Interviewer: The target is an acyltransferase from Streptomyces, with this sequence: MPSTEAPLRLTVAALMHLTGERQADLAAGLGLNQTQISRKQAGTTAWSLSDVDRLSAHYGIPVGDLLVGVKGAPGVVSCCPRRRFFLERDHER

The starting nanobody, numbered like the target sequentially along its chain, is: QLQLVESGGGLVQAGGSMRLSCAASRNITTYVVGWHRQAPGKQRELVAKILGRITLYADSVKGRFTISRDNTKNTVYLQMNSLKVEDTAVYYCAALSVLYTEIYWGQGTQVTVSS

Designer: However plausible they look, all the structures and binding effects here are computed, not measured.

Interviewer: The first step is I103D in the binder's CDR3, where isoleucine grazes target F86. Which way does predicted affinity move?

Designer: It stays about level, so we keep the starting design. The pose shifts, bringing binder D103 and L96 against target F85 and binder V32 against target F86, with no evident net benefit.

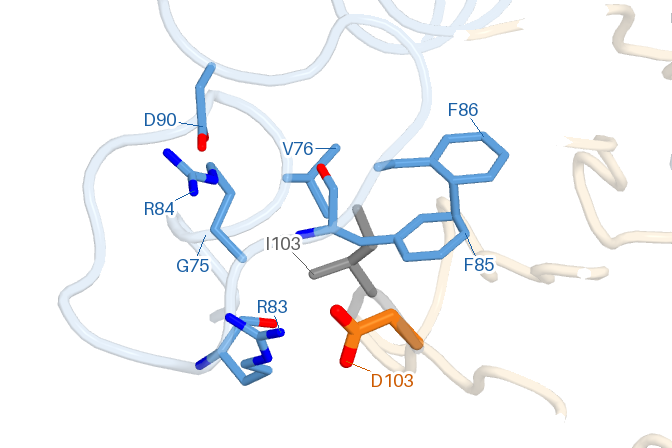
I103D near target R83, F85 and F86, with the old side chain gray, the new one orange and target residues blue. Each close-up shows one of several predicted models, with close polar atoms joined by dashes; the description keeps to bonds found in a majority of the models.

Interviewer: Binder Y104, next door, has no lasting contact with the target. What's the likely effect of Y104H?

Designer: No real change is predicted, and it isn't kept. The pose shifts, but histidine finds no steady partner either.

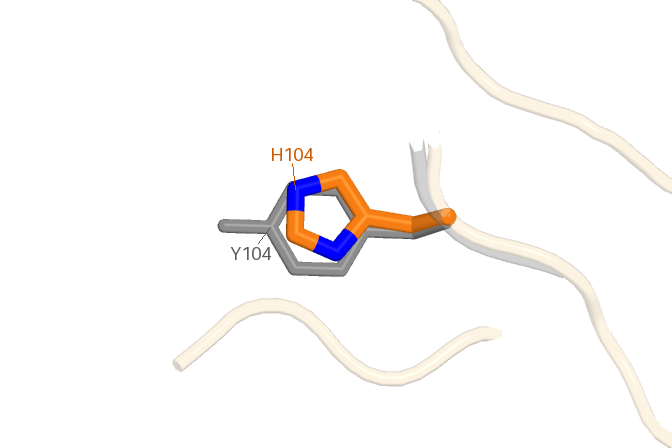
Y104H, with the old binder laid onto the new pose and no target residue close enough to draw.

Interviewer: Next come L56N in CDR2 and T101D in CDR3. The leucine brushes target T19 and G20, and the threonine skims target V70 through A73. Which binds more tightly, this variant or the start?

Designer: The variant is predicted to, and it becomes the best design so far. In a shifted pose, binder D101 rests against target C80 and R82 and hydrogen-bonds to the backbone of R82 and R83, while its own backbone bonds to R82. Binder V32 and H36 meet target F86, and H36 bonds to the backbone of target F85. Binder N56 only grazes target T19 and E88. An acid plausibly suits those arginines, but the mutations come together, so neither gets sole credit.

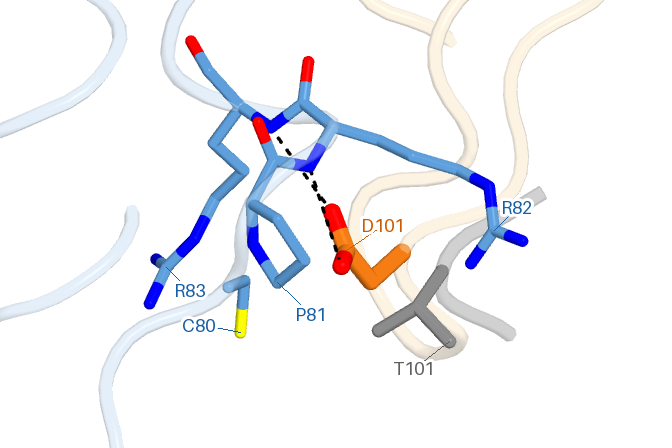
T101D beside target C80, P81, R82 and R83, with the old binder laid onto the new pose.

Interviewer: In CDR2, G52 shares a backbone-to-backbone hydrogen bond with target Y59. Quick check on G52Y: gain, loss or wash?

Designer: A large predicted loss, so glycine stays. No reliable pose emerges. Such a close backbone approach may leave no room for a ring, or may need glycine's flexibility.

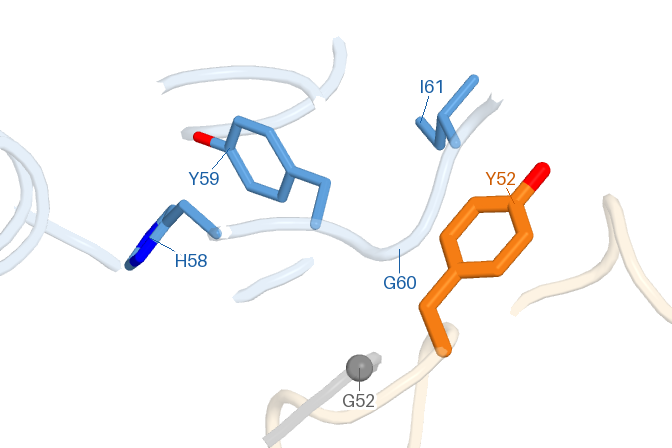
G52Y beside target H58, Y59, G60 and I61.

Interviewer: V33 in CDR1 makes only glancing contact with target F86. Where does affinity go with V33L?

Designer: Sharply downward in the prediction, so we keep valine. The variant can't be placed with confidence, and that faint original contact doesn't explain so large a drop.

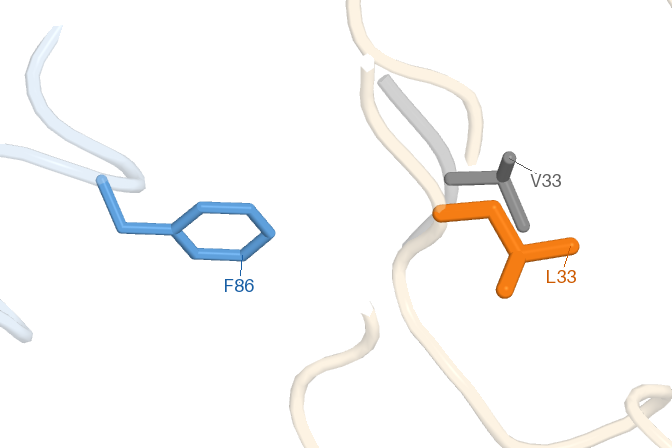
V33L near target F86.

Interviewer: L96 in CDR3 lies against target L18, R82, R83 and F86. What should we expect from L96D?

Designer: Likely a loss in modelled binding, so it's set aside. Aspartate retains only target L18. Binder H36 loses its hold on target F85 and F86, and binder K49 loses its bond to the F86 backbone. Burying a charge between leucine and phenylalanine is probably costly, even with arginines nearby.

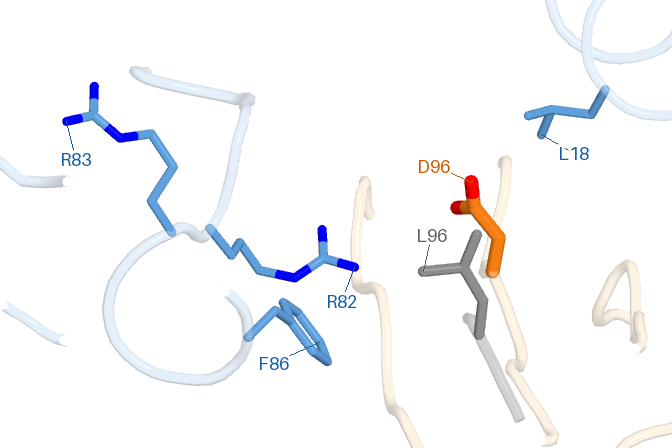
L96D among target L18, R82, R83 and F86.

Interviewer: I54 in CDR2 nestles against target T19, E21, H58 and Y59. Which binds more tightly, I54G or the best design so far?

Designer: The best design so far, by a wide predicted margin. The variant has no convincing pose. Glycine presumably empties the space isoleucine fills and loosens the loop.

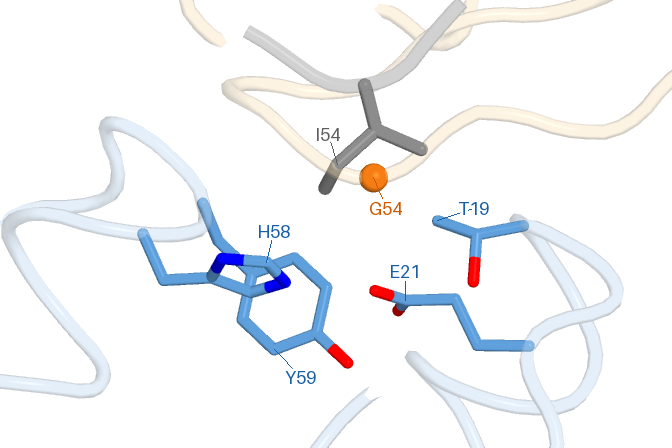
I54G beside target T19, E21, H58 and Y59.

Interviewer: Binder D101 touches target C80 and hydrogen-bonds with R82 and R83. Is D101K a gain, a loss or a wash?

Designer: A predicted loss, so aspartate stays. Lysine lies against target K71 instead, and the pose shifts, with binder V32 and H36 trading target F86 for F85. The target's arginines probably repel the positive charge.

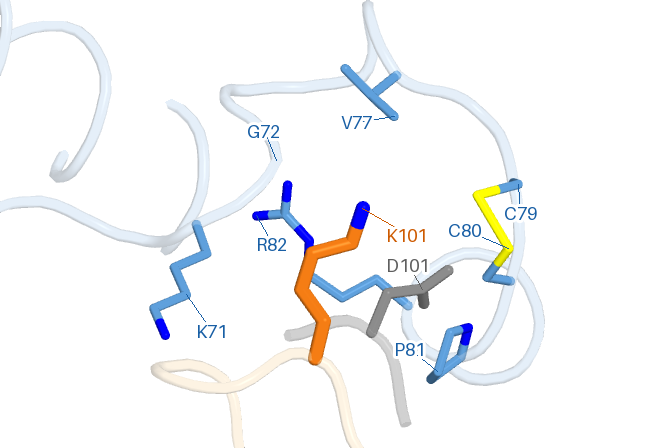
D101K with target K71, C80, P81 and R82.

Interviewer: Back to binder I54, which contacts target T19, E21, H58 and Y59. Which direction does affinity take with I54N?

Designer: Computed affinity falls steeply, and isoleucine remains. Again there's no trustworthy pose. Asparagine is close to isoleucine in size but polar, so together with glycine it suggests that this spot needs hydrophobic bulk.

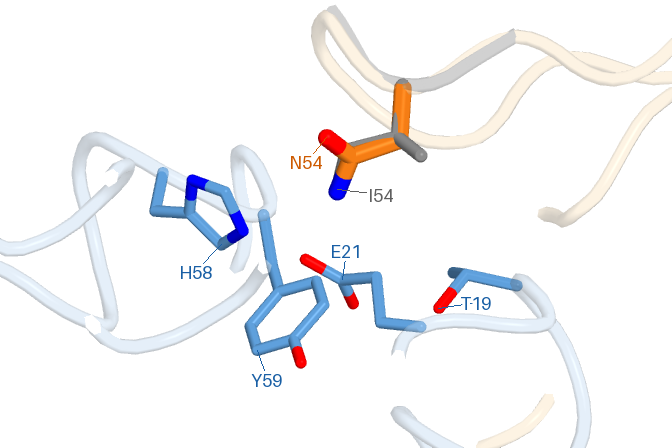
I54N laid onto the earlier design's pose, beside target T19, E21, H58 and Y59.

Interviewer: V32 in CDR1 sits against target L18 and F86. What's the likely effect of V32L?

Designer: A large predicted gain, and it joins L56N and T101D in the best design so far. Leucine touches the same target residues, while binder L99 loses contact with target G69. The contacts alone don't explain the gain, though the longer side chain may fill the gap more snugly.

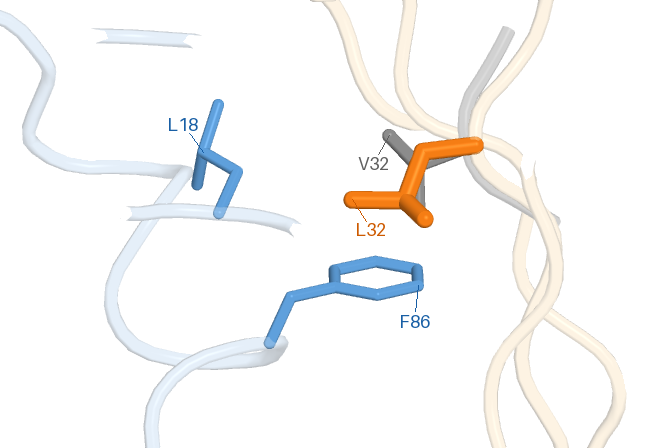
V32L beside target L18 and F86.

Interviewer: Now V98L with E102Y, both in CDR3. The valine rests on target L15 and L18, and the glutamate just reaches target R82. Does this variant or the best design so far bind more tightly?

Designer: The predictions favor the best design so far, so neither mutation is kept. Binder L98 bonds through its backbone to target R83 but leaves both leucines, and binder Y102 only brushes R82. Binder L96 also loses target L18, and binder L99 and Y100 lose their hold on target K71. Leucine may fit poorly and displace the loop, but its effect can't be separated from the tyrosine's.

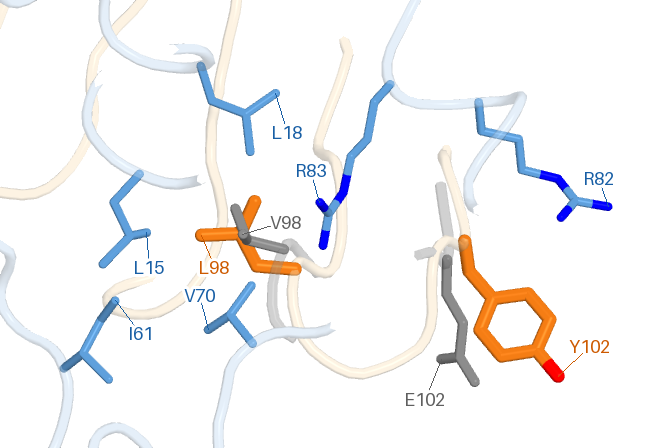
V98L and E102Y with target L15, L18, R82 and R83.

Interviewer: G34 in CDR1 lightly touches target F86, while binder L96 contacts target L18, R82, R83 and F86. G34N with L96P: gain, loss or wash?

Designer: A heavy predicted loss, and both are dropped. No dependable pose results. Proline could distort CDR3, asparagine could crowd target F86, or both.

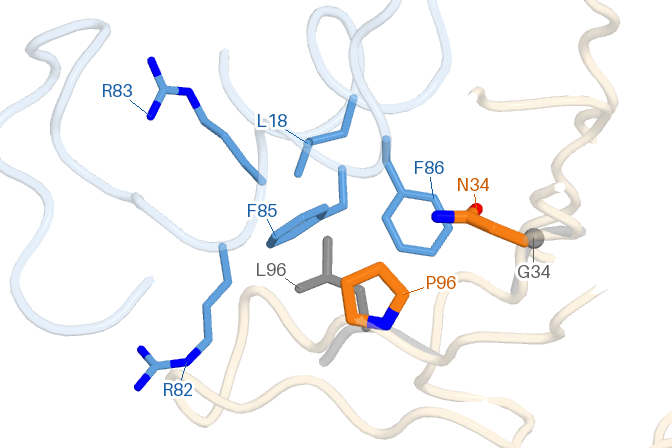
G34N and L96P laid onto the earlier design's pose, near target L18, R82, R83 and F86.

Interviewer: L99 in CDR3 leans on target D65 and V70 and pairs backbones with target K71. Which way does affinity move with L99I?

Designer: Upward in the prediction, making this the best design so far. Isoleucine keeps those contacts, reaches target G69 and bonds through its backbone to target R83. Binder Y100 also gains a hydrogen bond to target D65. Branching closer to the backbone may steady the loop in a shape that suits these bonds.

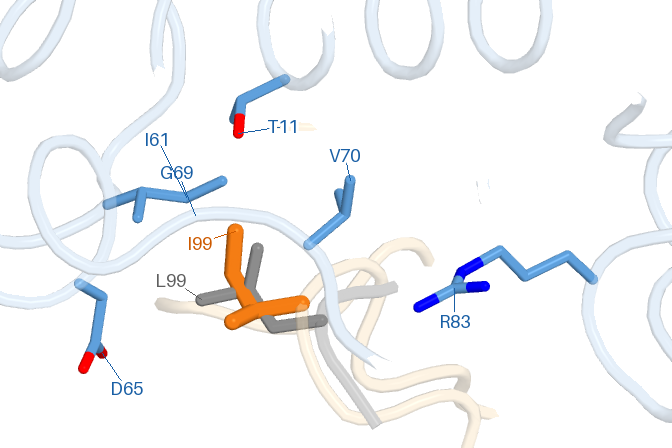
L99I among target D65, G69, V70 and R83.

Interviewer: Binder G34 still grazes target F86, and binder L96 now lies against target R82, R83 and F86. What's the likely effect of G34V with L96T?

Designer: A large loss in modelled binding, so neither carries forward. The pose shifts and neither new residue holds a steady contact. Binder N56 gains a bond to the backbone of target T19, but binder L32 and L46 lose target F86, and binder H36 loses its bond to target F85. Either mutation could be spoiling the pocket around F86.

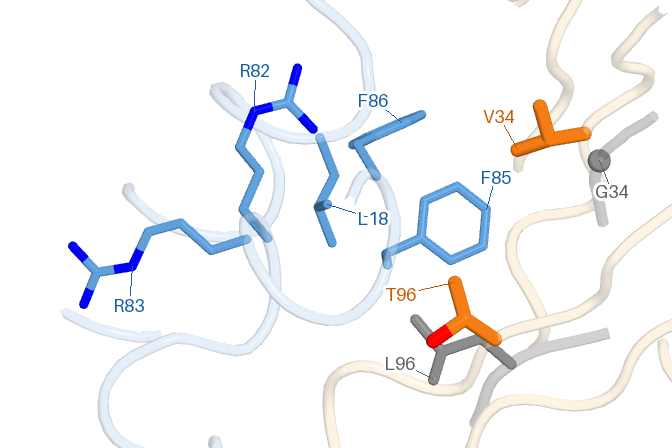
G34V and L96T with target L18, R82, R83, F85 and F86.

Interviewer: Binder V98 contacts target L15 and L18, and its backbone now bonds to target R83. Compare V98R with the best design so far: which binds more tightly?

Designer: The best design so far is predicted to bind much more tightly, so valine stays. The variant has no credible pose. A long, charged side chain probably fits badly against those leucines.

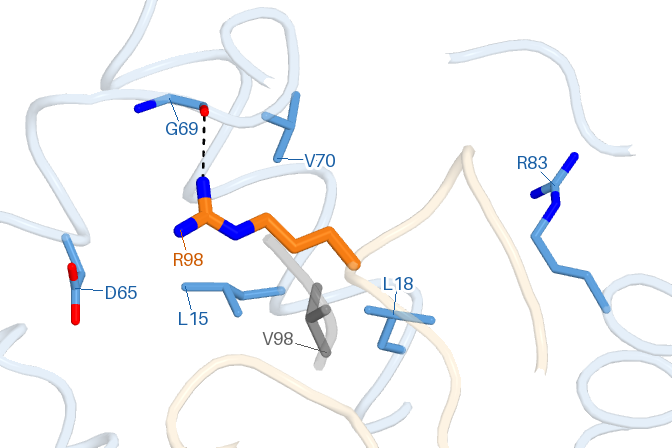
V98R near target L15, L18, D65 and R83.

Interviewer: At this point, binder L32 rests on target F86. Quick check on L32I: gain, loss or wash?

Designer: A predicted loss, so we keep leucine. Isoleucine touches both target L18 and F86, and binder D101 picks up target C80. However, D101 no longer lies against target R83, and binder I99 loses its bond to that arginine. Valine and isoleucine both branch next to the backbone and both trail leucine here, which suggests that shape matters.

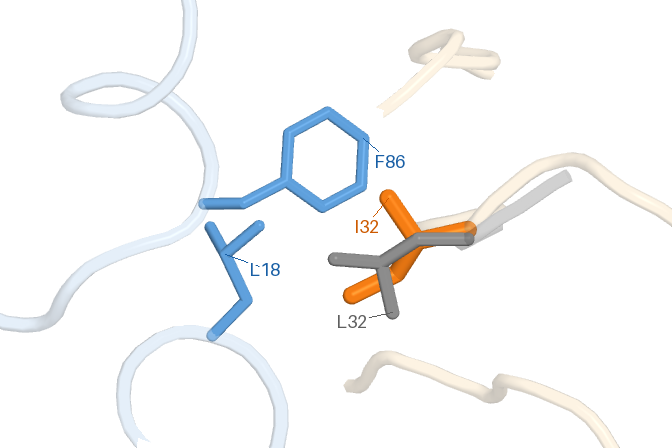
L32I beside target L18 and F86.

Interviewer: R53 in CDR2 skirts target G29, A57 and H58. Where does affinity go with R53K?

Designer: Predicted affinity hardly moves, and arginine stays. Lysine makes no lasting contact. Binder K49 settles against target L18, while binder G52 loses its backbone bond to target Y59. The side chain at binder position 53 seems peripheral.

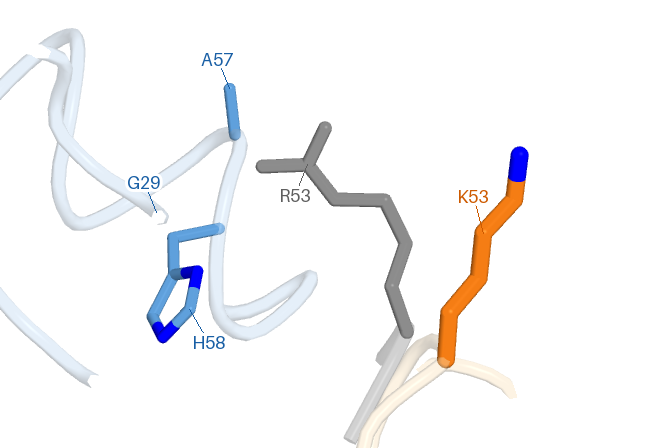
R53K near target G29, A57 and H58.

Interviewer: Which design ranks best overall?

Designer: The one carrying V32L, L56N, L99I and T101D. It is predicted to bind far better than the start, with a confidently modelled interface. Its sequence is: QLQLVESGGGLVQAGGSMRLSCAASRNITTYLVGWHRQAPGKQRELVAKILGRITNYADSVKGRFTISRDNTKNTVYLQMNSLKVEDTAVYYCAALSVIYDEIYWGQGTQVTVSS

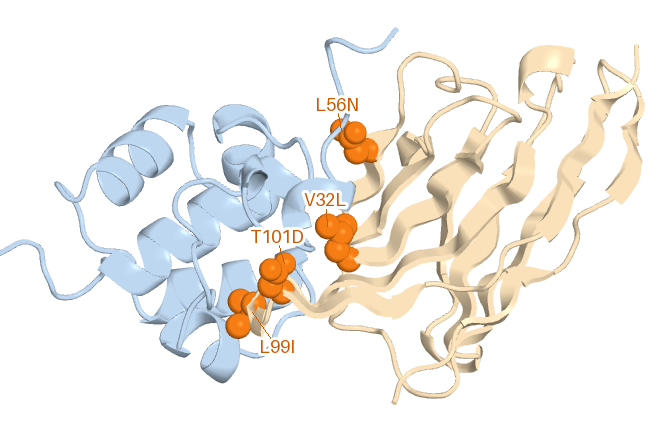
The whole final complex, with the target pale blue, the binder pale orange and side chains that differ from the start as orange spheres.

Interviewer: So what does this target want from a binder?

Designer: The predictions favor a close-fitting, largely hydrophobic pocket around target F86. Binder L32, L96 and I103 line it, helped by K49 and framework residues H36 and L46. Leucine does best of the residues tried at 32 and 96, while 103 tolerates aspartate in the starting design.

In CDR3, they favor a compact valine at 98 against target L15 and L18, isoleucine at 99 with its backbone paired to target K71, and aspartate at 101, which forms salt bridges with target R82 and R83 in the final model. In CDR2, they favor glycine at 52 and hydrophobic bulk at 54, beside target H58 and Y59.

On the binder, they argue against aspartate at 96, arginine at 98, lysine at 101, a ring at 52, a tiny or polar residue at 54, and leucine at 33. Keeping G34 looks prudent, though it only ever changes alongside L96. The mutations at 53 and 104, on the margins of the interface, make little predicted difference.